An arginine on one of the target's loops, next to an exposed isoleucine, put a positive charge and a greasy surface side by side in this binding site. The target was a histidine triad (HIT) family protein from Agitococcus, or possibly one domain of it, and the binder was a 79-residue minibinder. All structures and binding outcomes here were predicted by computation, and none was measured.

Target sequence: MPTIFEKIIAGQAPCHKIAETNLALAFLDIRPLSKGHTLVIPKRHSLDLLAIEQHDLFAVMDLAQQVAKRQMTVLAADGITVWQHNRKAGGQDVFHFHTHVIPRWNGKKLNRPAPLATQQELAALAQLLQF

Starting binder sequence: MEELRKIVKALKKIERTLAKIEYFLYMKAGDDPTVQKIIKALAKIRAKVFFAKEDVADEIGLDTSLDGIDGINYGEEDD

Modelled complex:
């Protein structure tokens, strides 16, 4: 059963893309915990950290590193939180491996639970962050 | 103890239902100002449900610290 991430990869659901490589895709979370909250996923479906093939894992983490560096520069973040969850007990809610890259600012709490960002806000933010 | 666990589960279901409605409206109407007002109203309700759930979970020592992080989840599982 395809997840929303498979639909995004297939072009069957929209996203606000930050970057794309041969093996991985980075796009903005529509319910951002902070401004610039980005998801990085492998293009091939893998359930979680336990299932992902090494080549895909390296590609995802390489792209996540580039996203984090971009967030630090473009958004002037003070730090980066990286989360990756595995199975329901580990907090996974979409069953396609994904890494959260979350820019942080001193003294600023995450928007939890996060409301939907407007599409206009996400489009503008993607223009700034894309590479 | 068991009743409070059922309450936490029920509150999680309400959160997911509200999130599904928010997403449906978001995808159907985009940034239409009237629809955005509805989405924001539902999000405020969902936030209240979320914190009520956190309070109940705290009373029974249930860890919900990872709830609400996957921002595009639409409640794919139904228990």
């Amino acid at each position: 059963m395809p997840t929303i991430f498979e639909k995004i990869i297939a072009g069957q659901a929209p996203c606000h893309k930050i970057a794309e490589t041969n093996l991985a895709l980075a796009f903005l979370d529509i319910r951002p915990l902070s401004k610039g909250h980005t998801l990085v996923i492998p293009k091939r479906h893998s359930l979680d950290l336990l299932a992902i093939e090494q080549h895909d894992l390296f590609a995802v983490m390489d792209l996540a590193q580039q996203v984090a560096k971009r967030q630090m520069t473009v958004l002037a973040a003070d730090g980066i939180t990286v989360w990756q969850h595995n199975r329901k007990a580990g907090g996974q809610d979409v069953f396609h491996f994904h890494t959260h890259v979350i820019p942080r600012w001193n003294g600023k709490k995450l928007n939890r639970p996060a409301p939907l960002a407007t599409q206009q806000e996400l489009a503008a933010l993607a223009q700034l962050l894309q590479f | 103890m068991e009743e409070l666990r059922k309450i936490v589960k029920a509150l999680k279901k309400i959160e997911r239902t509200l999130a599904k409605i928010e997403y449906f409206l978001y995808m159907k109407a985009g940034d239409d100002p009237t629809v955005q007002k509805i989405i924001k109203a539902l999000a405020k309700i969902r936030a209240k449900v979320f914190f009520a759930k956190e309070d109940v979970a705290d009373e029974i020592g249930l860890d919900t610290s990872l709830d609400g992080i996957d921002g595009i989840n639409y409640g794919e599982e139904d228990d």

The binder met the target with two helices and a long trailing loop. Each variant made one substitution in the template, meaning the best design up to that point.

## Variant 1: position 26

Relative to the template, tyrosine 26 to histidine made the predicted interaction weaker. On the binder's first helix, Tyr26 had rested against target Ile30, Leu116, Thr118 and Gln119 and hydrogen-bonded to the Ala117 backbone. Histidine lost Ile30 and Ala117, and binder Asp31 lost its bonds to the backbone of target Gln119 and Gln120. The smaller, more polar ring probably covered this patch less well.

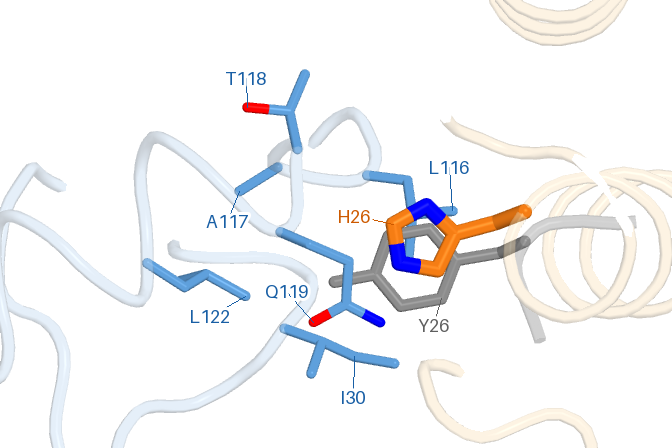
Tyrosine 26 to histidine near target Ile30, Leu116 and Gln119, with the old side chain gray, the new one orange and target residues blue. Only one of the repeated predictions is pictured each time, with dashes for its possible hydrogen bonds; only those that persist from model to model count as bonds in the text.

## Variant 2: position 47

With alanine 47 to valine, the computed interface was likely worse than the template's. Both side chains touched target Pro113 from the second helix, and binder Ile69 gained contact with target Arg112. The contacts did not explain the decline, though valine generally suits a helix less well than alanine.

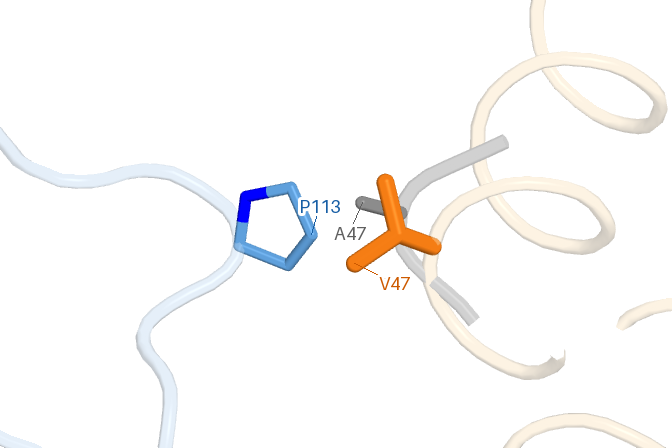
Alanine 47 to valine beside target Pro113.

## Variant 3: position 22

The effect of glutamate 22 to lysine on predicted binding was strongly negative. Glu22, on the binder's first helix, had formed a salt bridge with target Arg31. With lysine, the binder could not be placed reliably on the target, so the new contacts were unknown. Turning attraction into repulsion was the likely cause.

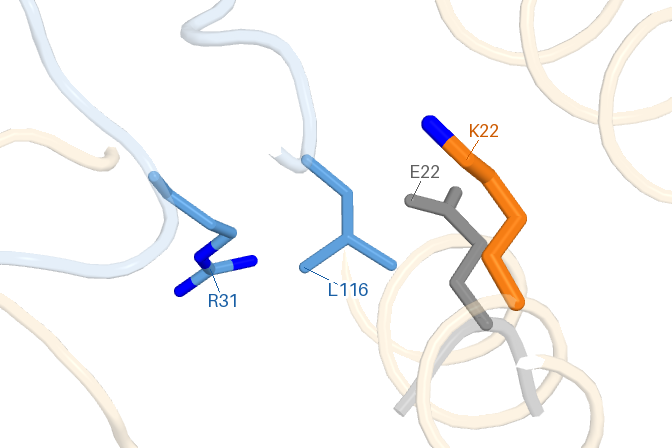
Glutamate 22 to lysine with target Arg31 and Leu116.

## Variant 4: position 46

Arginine 46 to threonine was expected to leave the complex about as strong as before. From the second helix, binder Arg46 had hydrogen-bonded to the backbone of target Ala114 while lying near the like charge of target Arg31. Threonine made no consistent contact, and binder Tyr26 and Ala47 lost some of theirs. Relief from repulsion may have offset these losses, and the template stayed.

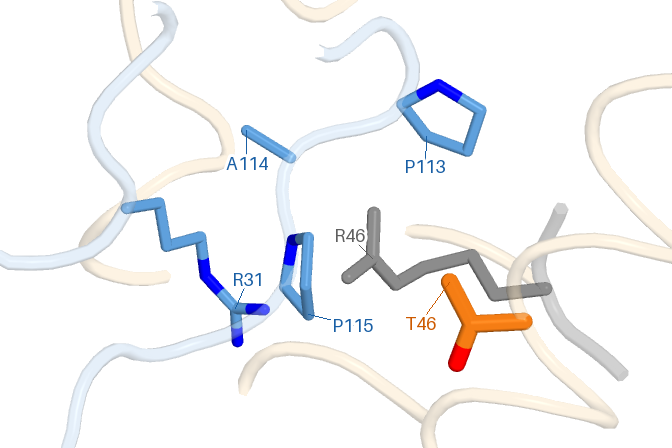
Arginine 46 to threonine near target Arg31 and Ala114.

## Variant 5: position 69

In the predictions, the isoleucine 69 to leucine variant seemed to bind more strongly than the template. Ile69, in the binder's loop, had lain against target Leu33, Trp83 and His85. Leucine kept Leu33 and Trp83, exchanged His85 for Arg112, and added a hydrogen bond from its backbone to Trp83. Moving the branch point away from the backbone may have let the loop seat better. This variant became the template.

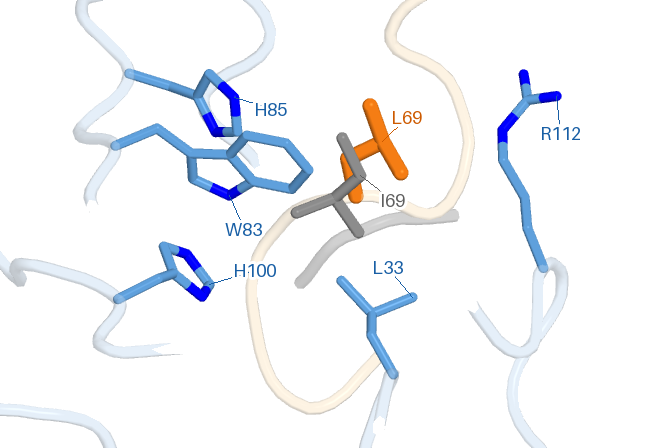
Isoleucine 69 to leucine among target Leu33, Trp83, His85 and Arg112.

## Variant 6: position 51

Phenylalanine 51 to tyrosine appeared to leave the binder about equally potent in the model. This second-helix ring still lay on target Pro113, and tyrosine added a hydrogen bond to the Arg112 backbone, while binder Ile72 lost a backbone bond to target Arg31. The changes may have cancelled, and Phe51 was retained.

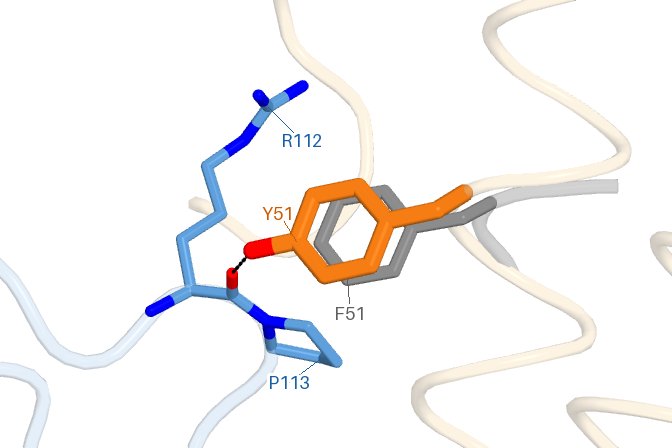
Phenylalanine 51 to tyrosine beside target Arg112 and Pro113.

## Variant 7: position 26

Tyrosine 26 to histidine, now in the Leu69 template, made the predicted interaction much weaker. Histidine again lost target Ile30 and Ala117, and binder Asp31 drew away from target Thr118 and Gln119. Histidine's own hydrogen bond to Gln119 was apparently a poor exchange for hydrophobic coverage.

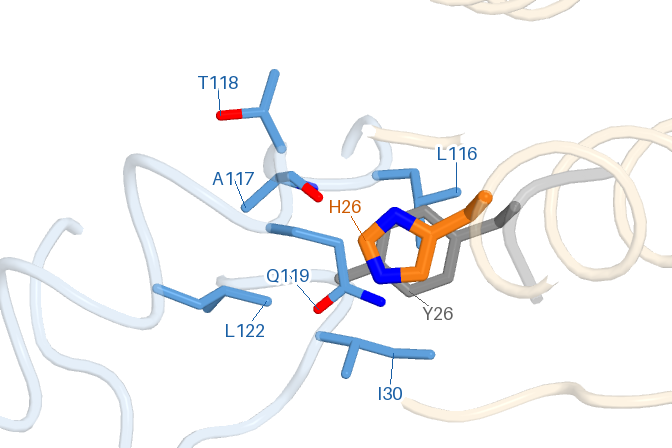
Tyrosine 26 to histidine with target Ile30, Ala117, Thr118 and Gln119.

## Variant 8: position 66

Leucine 66 to methionine gave a modelled interface that was likely worse than the template's. In the binder's loop, Leu66 had covered target Gly90 and Gly91, whereas methionine touched His85 instead. Glycines leave the backbone exposed, and compact leucine may have fitted that surface better than a long, flexible chain.

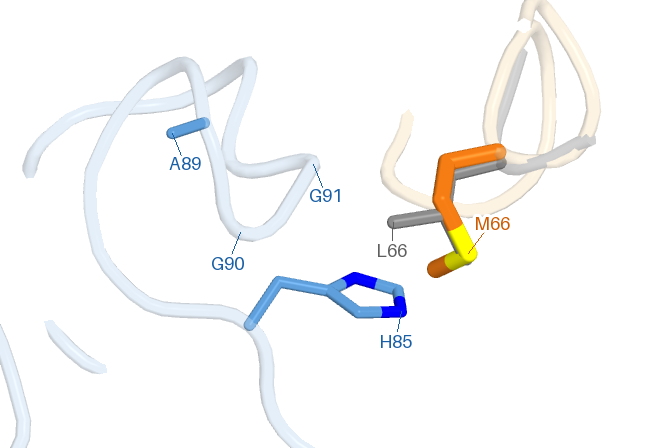
Leucine 66 to methionine near target His85, Gly90 and Gly91.

## Variant 9: position 54

The predicted effect of glutamate 54 to alanine on binding was neutral, and the template was kept. The substitution removed a salt bridge from the second helix to target Arg112, and alanine found no lasting partner. The bridge may have mattered little because the backbone of binder Thr64, Ser65 and Asp67 also engaged that arginine.

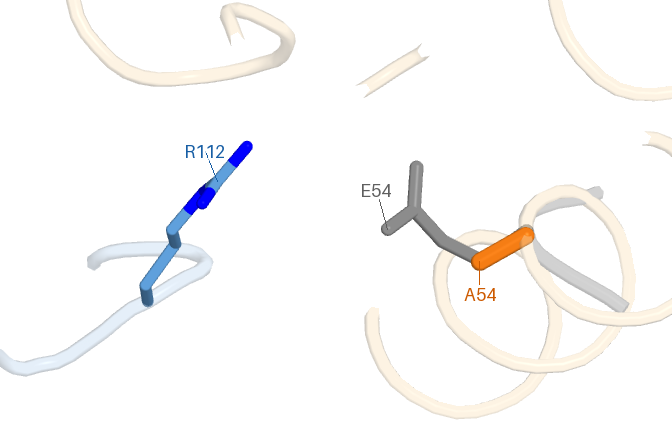
Glutamate 54 to alanine beside target Arg112.

## Variant 10: position 43

Alanine 43 to aspartate was expected to strengthen the complex. Ala43, on the second helix, had only grazed target Pro115. Aspartate sat against that proline, formed a salt bridge with target Arg31 and hydrogen-bonded to the Leu116 backbone. These gains presumably outweighed the bonds lost from binder Tyr26 to target Ala117 and from binder Ile72 to target Arg31. Asp43 joined Leu69 in the template.

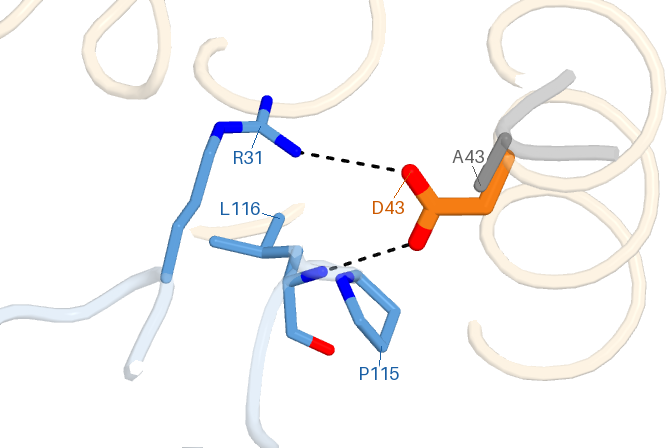
Alanine 43 to aspartate among target Arg31, Pro115 and Leu116.

## Variant 11: position 69

The leucine 69 to phenylalanine variant seemed, as modelled, to bind less strongly than the template. The ring kept target Trp83 and Arg112 but lost Leu33, and binder Ser65 lost its backbone bond to target Arg112. Phenylalanine was perhaps too bulky to fit without shifting the loop.

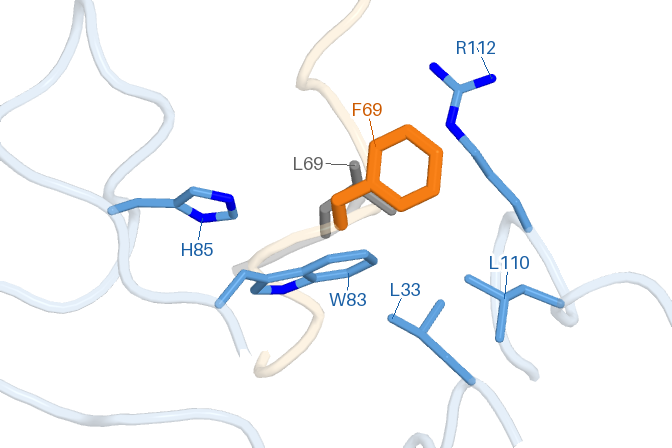
Leucine 69 to phenylalanine among target Leu33, Trp83 and Arg112.

## Variant 12: position 54

Glutamate 54 to leucine left the binder's computed potency about the same and was not carried forward. Like alanine, leucine gave up the salt bridge to target Arg112 without replacing it. Elsewhere, binder Tyr26 and Gln36 gained hydrogen bonds to target Gln119 and Gln120 as binder Asp31 withdrew. The bridge again looked dispensable.

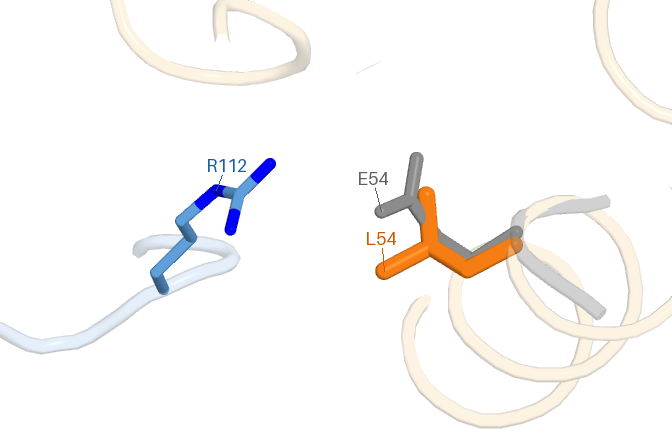
Glutamate 54 to leucine beside target Arg112.

## Variant 13: position 26

Tyrosine 26 to phenylalanine made the predicted interaction neither stronger nor weaker, so tyrosine stayed. Phenylalanine preserved the contacts with target Ile30, Leu116 and Gln119 and also reached Leu122. Together with the histidine variants, this suggested that the large hydrophobic ring mattered and the hydroxyl was optional, at least in this template.

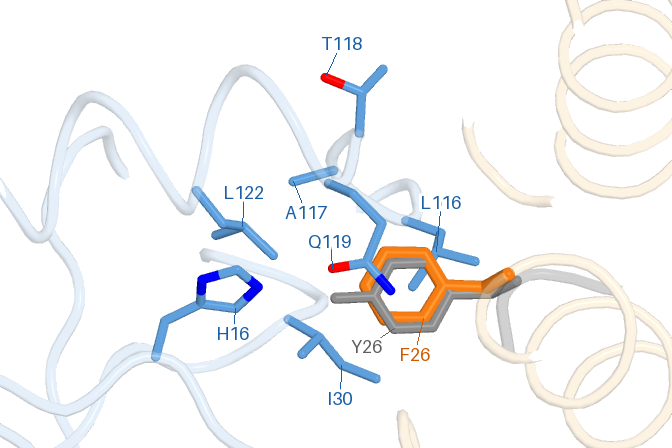
Tyrosine 26 to phenylalanine among target Ile30, Leu116, Gln119 and Leu122.

## Variant 14: position 23

For tyrosine 23 to methionine, the computed interface was likely worse than the template's. Both residues touched target Ile30 from the first helix, but with methionine, binder Asp31 lost its hold on target Thr118 and Gln119. A rigid ring may have steadied the helix against the target, although the local contacts showed no difference.

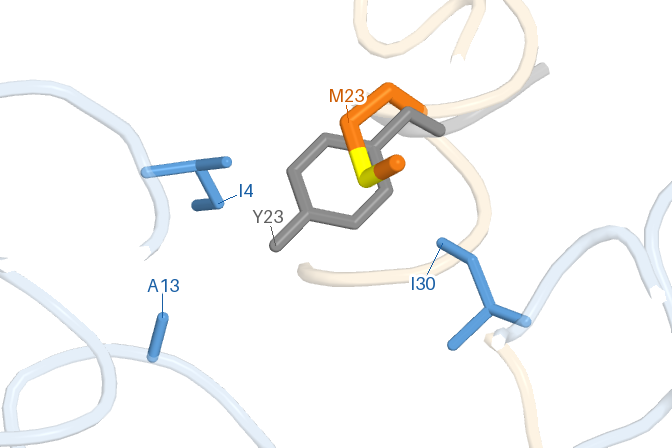
Tyrosine 23 to methionine near target Ile4, Ala13 and Ile30.

## Variant 15: position 73

The effect of asparagine 73 to aspartate on predicted binding was positive. Late in the binder's loop, Asn73 had lain against target Arg31 and bonded to it through its backbone. Aspartate sat instead against target Thr3 and Val94 and hydrogen-bonded to the Ile4 backbone. Binder Tyr74 gained a bond to target Arg31, while binder Glu76 left target Ile4. A short carboxylate accepts bonds from backbone amides well, which may have favored this arrangement. Asp73 entered the template.

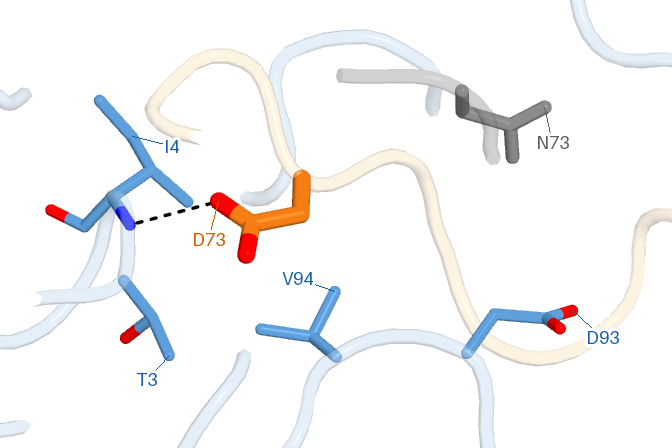
Asparagine 73 to aspartate near target Thr3, Ile4 and Val94, with the old binder overlaid on the new pose.

## Variant 16: position 73

Aspartate 73 to glutamate was expected to weaken the complex. The longer side chain left target Thr3, Ile4 and Val94 for Arg31, close to the like charge of target Asp29. Negative charge alone thus seemed insufficient, and length probably mattered too.

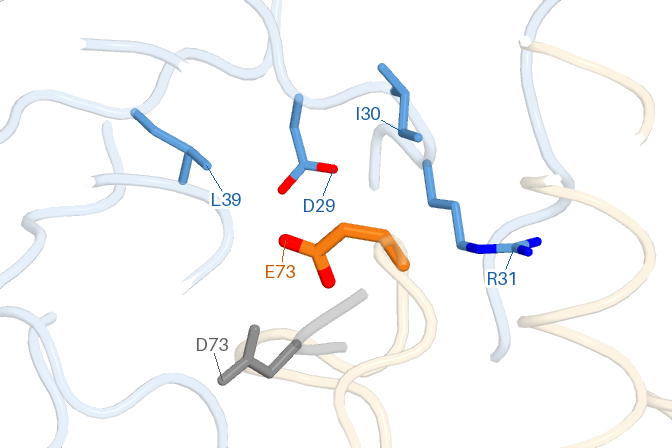
Aspartate 73 to glutamate near target Asp29 and Arg31, with the old binder overlaid on the new pose.

## Variant 17: position 72

It seemed from the model that the isoleucine 72 to proline variant bound less strongly than the template. In the binder's loop, Ile72 had only brushed target Ile4, Arg31 and Val94, whereas proline settled against Phe5, Asp29 and Leu39. Despite this closer packing, its rigid backbone may have forced a less favorable path on the loop.

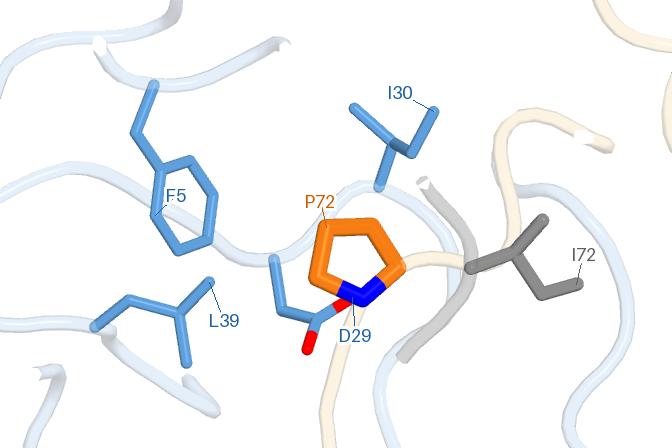
Isoleucine 72 to proline near target Phe5, Asp29 and Leu39, with the old binder overlaid on the new pose.

## Variant 18: position 69

Leucine 69 to isoleucine appeared to lower the binder's predicted potency. The reversion regained target His85 but lost Leu33 and the backbone bond to Trp83. Binder Glu54, Leu66 and Asp70 also lost contacts with target Arg112, Gly90 and His100, respectively. As before, leucine's shape seemed to position the loop better.

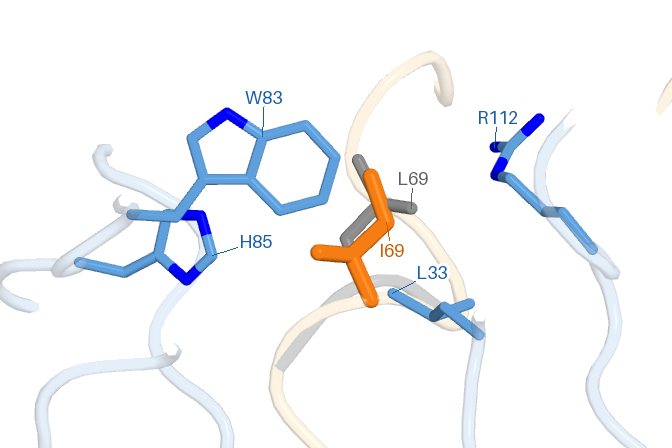
Leucine 69 to isoleucine among target Leu33, Trp83, His85 and Arg112.

## Variant 19: position 73

Aspartate 73 to serine made the predicted interaction weaker than the template's. Serine held none of aspartate's contacts with target Thr3, Ile4 and Val94. Binder Asp70 lost its backbone bonds to target His98 and His100, and binder Tyr74 its bond to target Arg31. A new salt bridge from binder Arg16 to target Asp93 did not compensate, suggesting that Asp73 had anchored its neighbors.

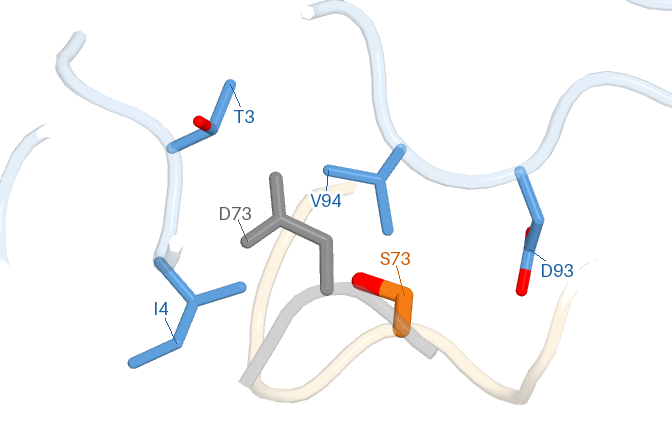
Aspartate 73 to serine near target Thr3, Ile4, Asp93 and Val94.

## The final design

The best design was variant 15, which combined isoleucine 69 to leucine, alanine 43 to aspartate and asparagine 73 to aspartate. It was predicted to bind far better than the starting design, and its interface was modelled with confidence.

Final binder sequence: MEELRKIVKALKKIERTLAKIEYFLYMKAGDDPTVQKIIKALDKIRAKVFFAKEDVADEIGLDTSLDGLDGIDYGEEDD

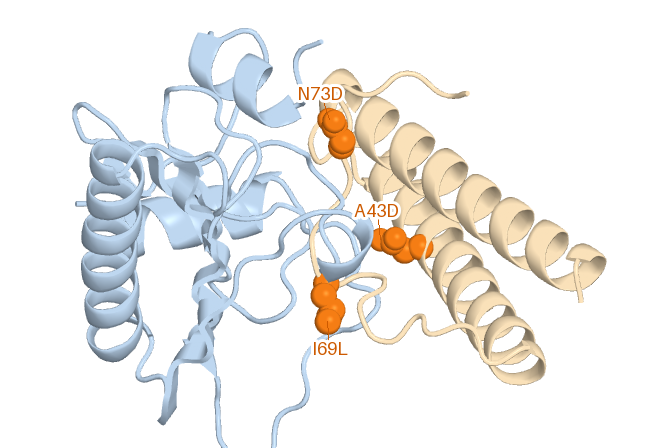
The final complex, with the target pale blue, the binder pale orange and the side chains that differ from the start as orange spheres.

## What the target wanted

The predictions favored acidic side chains around target Arg31, supplied by binder Glu22 and Asp43. Around target Ile30 and Leu116 they favored large aromatic rings on the binder, with tyrosine at 23 and either tyrosine or phenylalanine at 26. Against target Pro113, the binder did better with alanine than valine at 47 and accepted phenylalanine or tyrosine at 51. Binder Arg46 and Glu54 could each be replaced at no evident cost.

In the binder's loop, the predictions favored leucine at 66 over the target's glycines, leucine at 69 against target Trp83, and aspartate at 73 at the backbone of target Ile4. Binder Asp70 bonded to target His85, His98 and His100 and looked central, but was never substituted.

The binder substitutions to avoid, on these predictions, were above all lysine at 22 and histidine at 26, followed by methionine at 23 or 66 and proline at 72. Close relatives of leucine 69 and aspartate 73 also fell short, so shape and length appeared to matter there as well as chemical class.